# Shaping a minibinder against an NmrA family protein

The target is an NmrA family protein from Paenibacillus: MSIVITGANGRLGSLIIQELLHHVSPDQIVACVRRMESGKSWEDQGITVRFCNYDEPASLEKAFVGASRLLFISSPHPDDTVRMRQHAHVIEAAKKANVGHIFYTSFAFPEHSDISLTHLHLATEHAIRTTGIPYTFLRNGLYMDFIEALDVNASILTGNLRIHPGSWKFNAVTRSDLGAVHRGSIIR

The starting minibinder is: MKVTREDYIKFYEENKDKLSESQIDIGFKGYIIAKIMGLSAEEFVEKFKEAVKNSDEFDAFLA

A model of the two together, with the target as the first chain:
């Protein structure tokens, strides 16, 4: 079983990998990084590191080889046109690599996201649905939803996941500058 | 047969009276992604038409 994680050196990706190490062997994790030298810390922990650039489709196809699960962390690019192109590259590469299951970090805190970004997340969800690959859309902003959905032993997940809250919420708070959507559902 | 601008325009014209501004924007972004992925017109129309006709998916989530 191979869990491939895009954006491994990002804030969310690094937190997910650190939590995964409590639940799976490091040799089951593939950390995708934009620069191989930035993956040394993961390699020192026994994690496989692969080069992954959303603007280079061939890198994605190679990185996703053997993925039973792919965590697709949404593009951080500020330009929606570039972001859509990058998302299309990831989804097409996942399809070509025949990945077993796509987990996508969709909108997590609607009251903290602009409406245009939320529309882009929904459009990405629809595009993932076209692949025929099993999928899970992570809309809660909590990395523990990913952990629980990975078909790992649920008894291992329960207590420790609730000890590691907060950093996802911090990302959502930095997005609250769009005052028109400050209220809304709290995602756990 | 990859989805074209004309396929999107046809989809839009057939459904615009039933769509909110949000659904229109989601559909357009979905068309852009589908085009870059190289989806067929059939793949695009079937999946996005189904999602757009499920008119409350986005609005219900935001409510």
């Amino acid at each position: 079983m191979s869990i491939v994680i895009t954006g491994a050196n990002g804030r969310l990706g690094s937190l997910i990998i650190q939590e995964l190490l409590h639940h799976v062997s490091p040799d089951q994790i593939v950390a995708c990084v934009r620069r191989m030298e930035s993956g040394k810390s993961w390699e020192d922990q026994g994690i496989t590191v692969r080069f992954c650039n959303y603007d280079e489709p061939a890198s994605l196809e190679k990185a996703f080889v053997g993925a039973s699960r792919l965590l697709f962390i949404s593009s951080p690019h500020p330009d929606d046109t570039v972001r859509m192109r990058q998302h299309a590259h990831v989804i097409e590469a996942a399809k070509k690599a025949n990945v077993g299951h796509i987990f996508y970090t969709s909108f997590a805190f609607p009251e903290h996201s602009d409406i245009s970004l939320t529309h882009l997340h929904l459009a990405t969800e629809h595009a993932i649905r076209t692949t025929g690959i099993p999928y899970t859309f992570l809309r809660n902003g909590l990395y523990m939803d990913f952990i629980e959905a990975l078909d790992v032993n649920a008894s291992i997940l329960t207590g420790n996941l609730r000890i590691h809250p907060g950093s996802w919420k911090f990302n959502a708070v930095t997005r609250s500058d769009l005052g028109a959507v400050h209220r809304g559902s709290i995602i756990r | 047969m990859k989805v074209t601008r004309e396929d999107y325009i046809k989809f839009y014209e057939e459904n615009k009276d039933k769509l909110s501004e949000s659904q229109i924007d989601i559909g357009f972004k979905g068309y852009i992604i589908a085009k870059i992925m190289g989806l067929s017109a059939e793949e695009f129309v079937e999946k996005f038409k189904e999602a757009v006709k499920n008119s409350d998916e986005f609005d219900a989530f935001l409510a």

All structures and binding outcomes here are computed predictions, and none has been measured in an experiment.

## Helix 2 and the charged edge of helix 4

The first candidate carries K29L and I36A in binder helix 2, where K29 rests on target M84, H119 and L120, and I36 on target R85 and A88. Next to the starting design, our baseline, it is predicted to bind worse. The binder relocates, with L29 on target I3, R69 and F103, and A36 on target L15 and I16. One or both original side chains probably help specify the site.

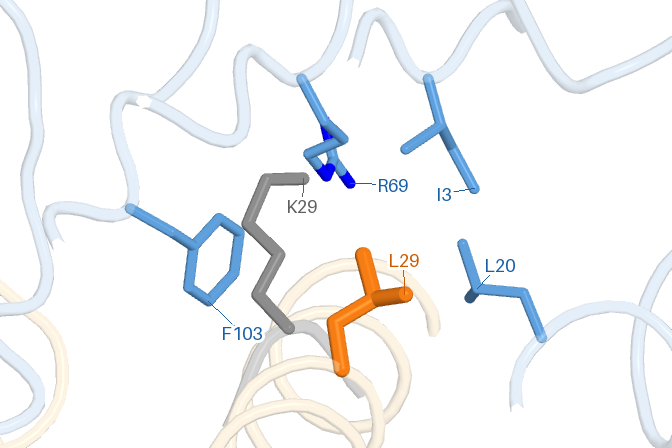
K29L near target I3, R69 and F103, with the old binder laid onto the new pose, the old side chain gray, the new one orange and target residues blue. Here and below, any dashes link polar atoms that lie close in one sampled model; the text follows the consensus of the predictions, so the two can differ.

Next come E57L and L62I in helix 4. Binder E57 forms salt bridges with target R129 and R139 but lies near the like-charged E125, while binder L62 has no lasting contact. The pair is predicted to leave binding about unchanged and is not kept. The pose shifts, and L57 only grazes R139. Lost attraction may be offset by relief from repulsion.

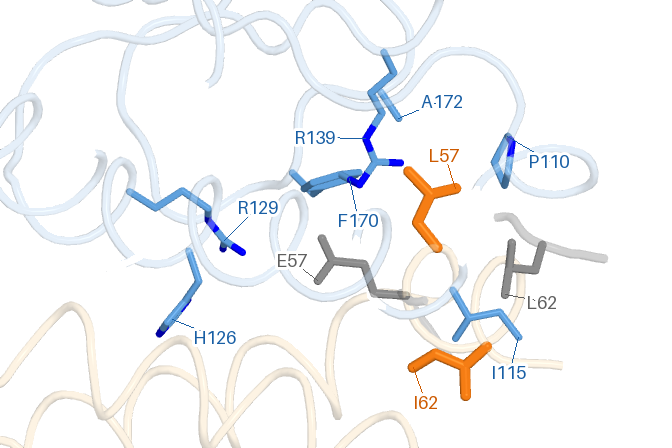
E57L and L62I, with target H126, R129 and R139.

S22T, A51T and E57Q alter those same salt bridges, binder S22's hydrogen bond to target H119, and A51's faint contact with target H126. Introducing them sharply decreases predicted affinity. The binder cannot be placed reliably, so no contacts reveal which mutation is responsible.

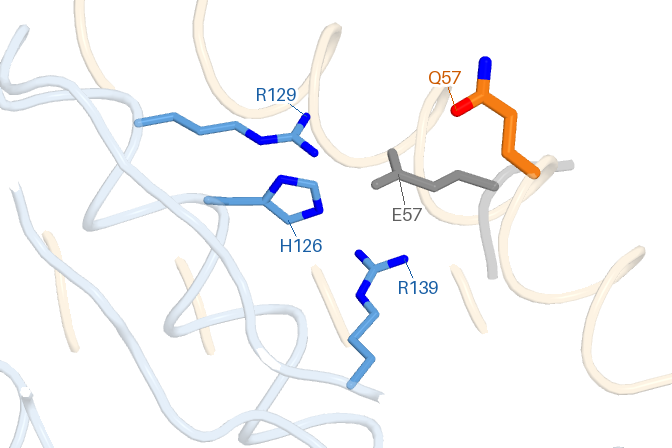
E57Q laid onto the earlier pose, beside target H126, R129 and R139.

## The hydrophobic face of helix 2

M37F replaces a binder methionine lying against target A88 and I91. The model estimates that it greatly diminishes binding. No dependable pose emerges; perhaps a rigid, wholly nonpolar ring gains too little here to make up for methionine's flexibility.

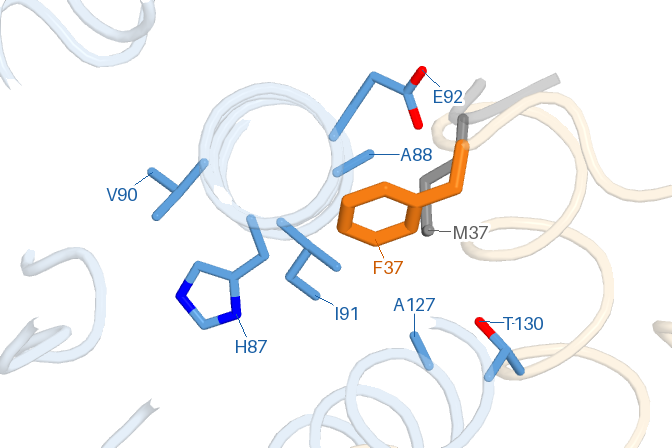
M37F laid onto the earlier pose, among target A88, I91, E92 and A127.

Another candidate pairs M37I with I26L, changing the same methionine and an isoleucine that sits on target H119, L122 and A123. Its computed affinity appears far lower than the baseline's. Its placement is uncertain. Both mutations preserve hydrophobicity, which suggests that side-chain shape also matters on this face.

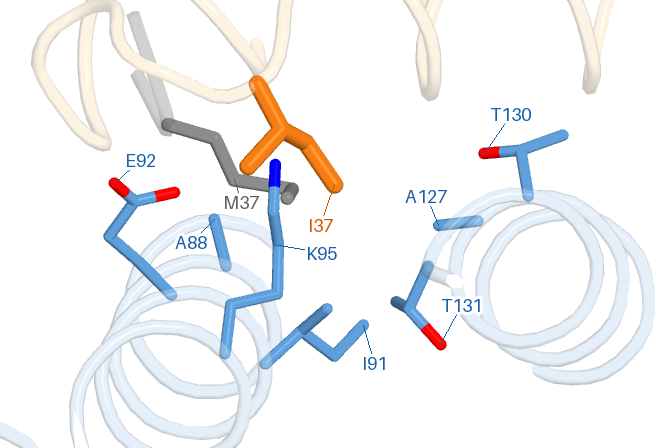
M37I, with target A88, I91 and T130.

I26A, G30L and F58W shorten that isoleucine and enlarge binder G30 and F58, which just brush target A123 and L122 respectively. Set against the baseline, this candidate's modelled binding is far inferior. It finds no convincing pose. Alanine might leave a gap, or either larger residue might hold the helices away from the target.

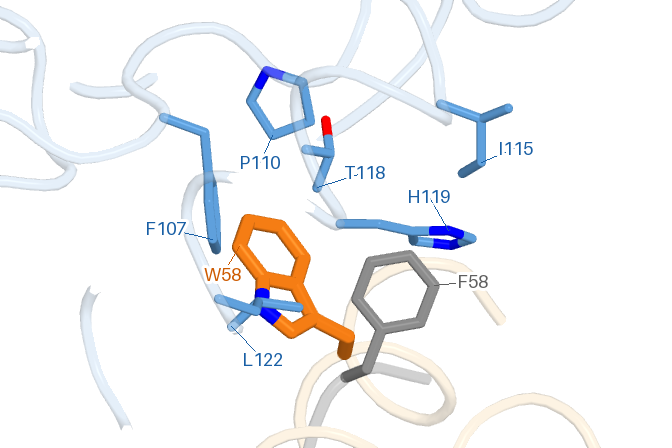
F58W laid onto the earlier pose, near target F107, I115 and L122.

## Where helices 2 and 3 meet the target

I26V, A51N and E57D revisit the binder's packing around target A123, its light touch on H126 and its salt bridges to the arginines. Next to the baseline, the candidate is predicted to bind better, and all three mutations are carried forward. V26 retains target H119, L122 and A123, N51 skims H126 and R129, and D57 has no persistent partner. These contacts do not readily explain the gain.

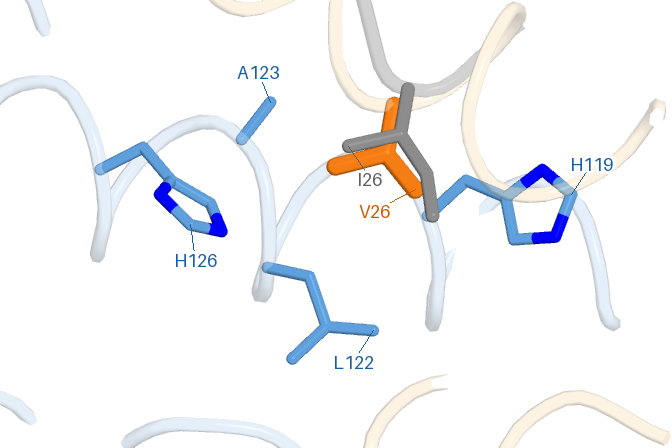
I26V, with target H119, L122 and A123.

F44L and N51D both fall in helix 3, where F44 lies against target H126 and T130, and N51 skims H126 and R129. Together they are predicted to make a far poorer binder. In a shifted pose, D51 gains a hydrogen bond to H126 and a salt bridge with R129, while L44 scarcely reaches T130. The lost aromatic packing may outweigh the new polar bonds, which must compete with water.

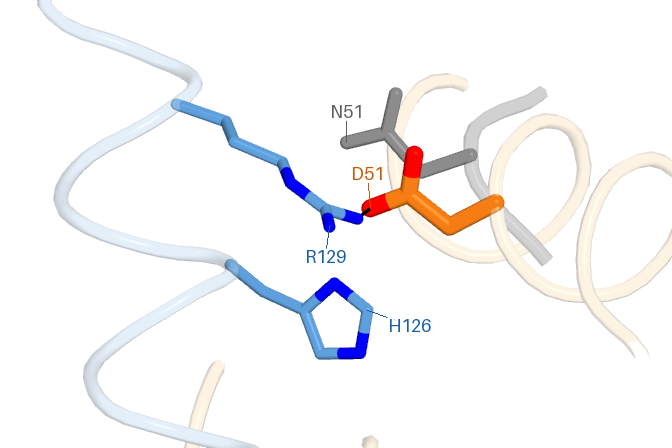
N51D, with target H126 and R129.

G27A and M37Y change a binder glycine with no regular target contact and the methionine first seen on target A88 and I91. Introducing them increases predicted affinity, and both join the baseline. Y37 lies against target I91, E92, K95 and T131, and hydrogen-bonds to T130 and the backbone of A127. Elsewhere, binder M1 meets target M84 and R85, and K47 meets target T130, while binder K29 leaves H119 and I32 leaves M84.

Since phenylalanine fares badly at position 37, albeit on an earlier baseline, tyrosine's hydroxyl plausibly makes the ring worthwhile. A27 still has no regular contact but may stabilize the helix, so the credit cannot be assigned to either mutation.

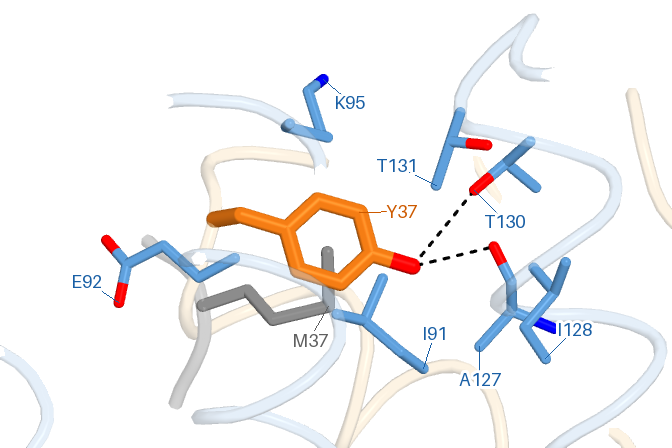
M37Y, with target I91, E92, K95, A127, T130 and T131.

M1V and V26S alter the binder's contacts with target M84 and R85, and with H119, L122 and A123, respectively. The model estimates that binding is greatly diminished. It offers no trustworthy pose. A small, polar serine probably suits the patch around L122 poorly, though losing the methionine could also matter.

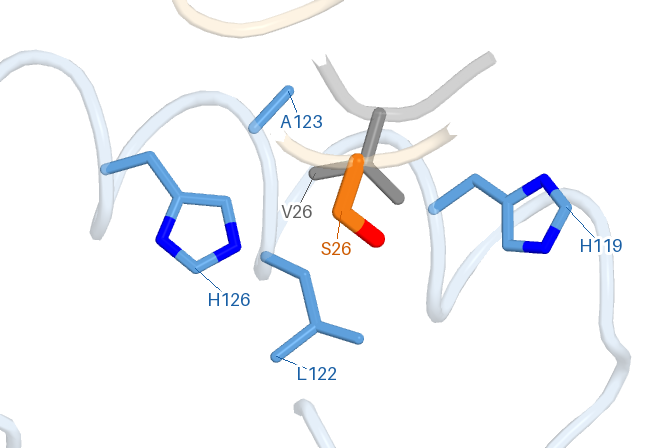
V26S, with target H119, L122 and A123.

## Helix 4 and the rim of the interface

F61M replaces a binder ring resting on target F107 and P110. Computed affinity seems about the same as the baseline's, and F61 stays. Methionine reaches the same residues, suggesting that this contact needs hydrophobic bulk more than aromaticity.

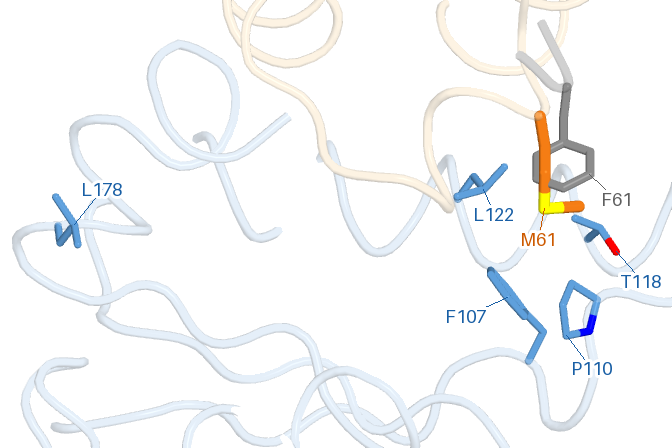
F61M, with target F107 and P110.

L39V shortens a binder loop residue that leans on target T130. Set against the baseline, its modelled binding is superior, and it is adopted. V39 hardly meets T130, while binder I32 regains target M84. The smaller side chain may let helix 2 settle more favorably, an indirect benefit of giving up a contact.

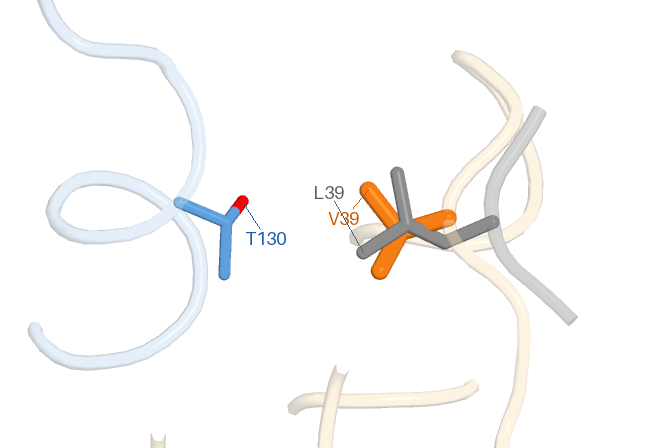
L39V, with target T130.

D25N, I36V and F61Y come next. Binder D25 lies against target H119 and hydrogen-bonds to it, I36 touches target A88, and F61 now spans target F107, P110, T118 and L122. The candidate is predicted to bind about as well as the baseline, which stands. N25 keeps the hydrogen bond and V36 adds target E92, but Y61 retains only L122. Binder D57 also loses a salt bridge it has by now formed with target R139. Gains and losses may cancel.

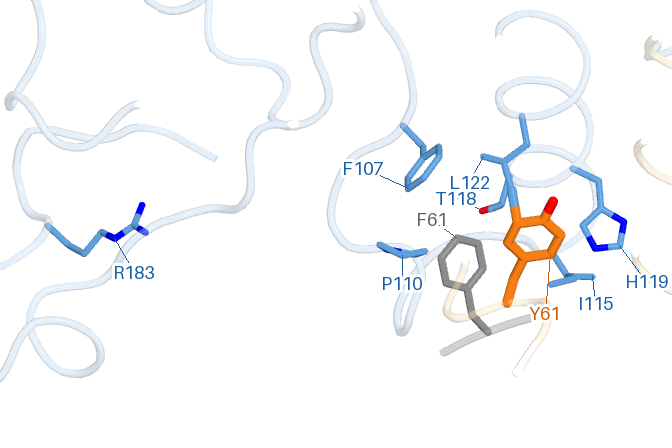
F61Y, with target F107, P110, T118 and L122.

I36V, at the contact with target A88, is now paired with E14A, at a helix 1 position with no stable target partner. The pair is predicted to make a better binder and becomes part of the baseline. V36 again meets target A88 and E92, while binder F61 leaves target F107. Valine may fit more snugly, but a contribution from helix-favoring alanine cannot be excluded.

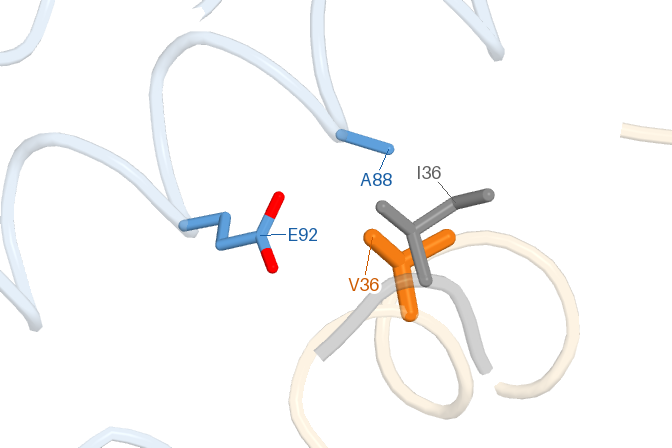
I36V, with target A88 and E92.

## Along the target helix from I115 to A127

G30N and F61Y change a binder glycine in glancing contact with target A123 and A127, and the ring now resting on target I115. Introducing them steeply decreases predicted affinity. No reliable pose results. Since F61Y is tolerated alongside other mutations and the G30L candidate also fares badly, crowding at position 30 is the likelier cause.

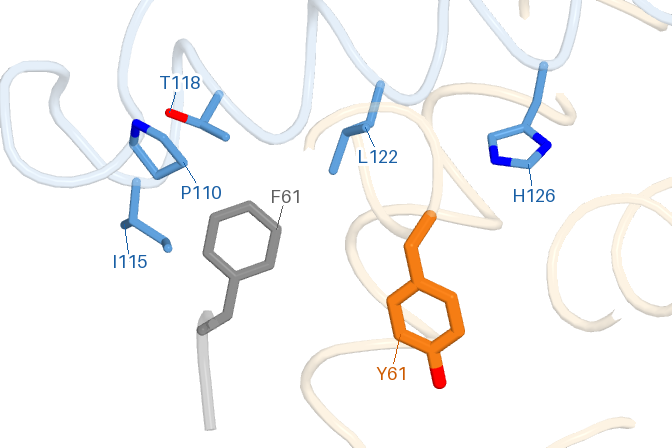
F61Y laid onto the earlier pose, near target P110, I115 and L122.

F48M replaces the helix 3 ring that lies against target H126. The model estimates that it diminishes binding, so F48 stays. M48 still touches H126, while binder D57 moves from target L122 and E125 to V173. A flat ring probably complements the histidine better than a flexible chain does.

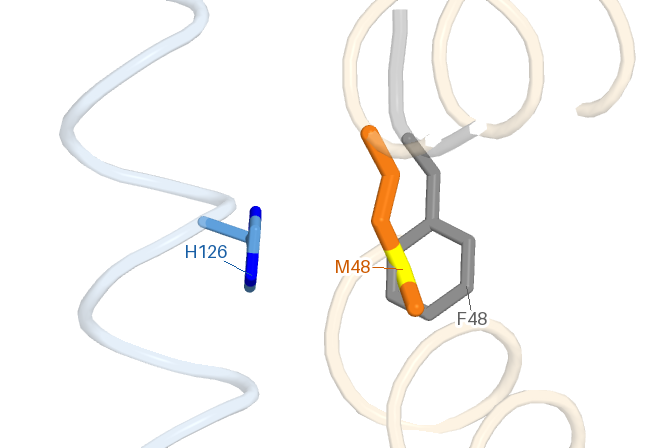
F48M, with target H126.

D25A and F61Y alter the binder's hydrogen bond to target H119 and its packing against I115. Computed affinity appears about the same, and neither is kept. A25 only brushes H119, while Y61 meets target F107 and hydrogen-bonds to N171. Binder K29 gains a salt bridge with target D80, and binder L62 reaches H119. These additions may compensate for the missing bond.

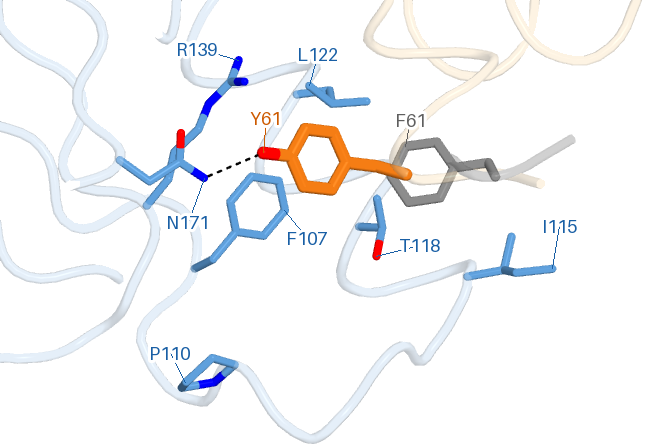
F61Y, with target F107, I115 and N171.

## What the target wants from a binder

The best design carries E14A, I26V, G27A, I36V, M37Y, L39V, A51N and E57D. It is predicted to bind far better than the start, through a confidently modelled interface.

Its sequence is: MKVTREDYIKFYEANKDKLSESQIDVAFKGYIIAKVYGVSAEEFVEKFKENVKNSDDFDAFLA

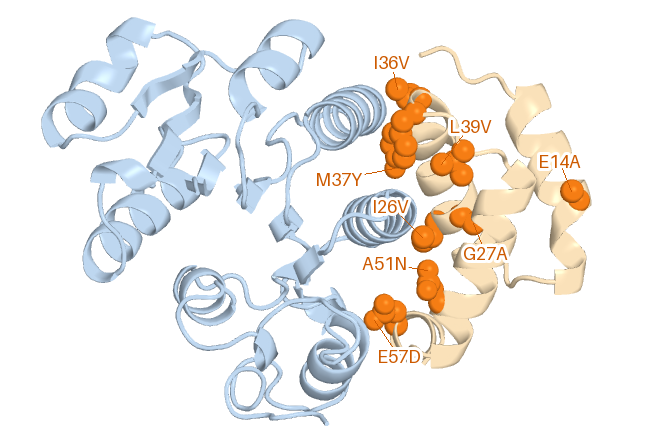
The final complex, with the target pale blue, the binder pale orange and side chains that differ from the start as orange spheres.

The predictions favor a compact hydrophobic face on binder helix 2: V26 against target H119, L122 and A123, I32 and I33 against M84, and V36 against A88 and E92. At binder position 37 they favor tyrosine, which combines packing around target I91 with hydrogen bonds to A127 and T130. On helix 3 they favor aromatic rings against target H126, at position 48 and probably 44, with valine preferred to leucine at loop position 39.

Binder positions 25, 57 and 61 appear more forgiving, and an added salt bridge does not guarantee better predicted binding. The predictions argue against phenylalanine at 37 and methionine at 48. With less certainty, because those mutations come in combinations, they also discourage bulky residues at 30, alanine, serine or leucine at 26, and giving up K29 while trimming position 36 to alanine.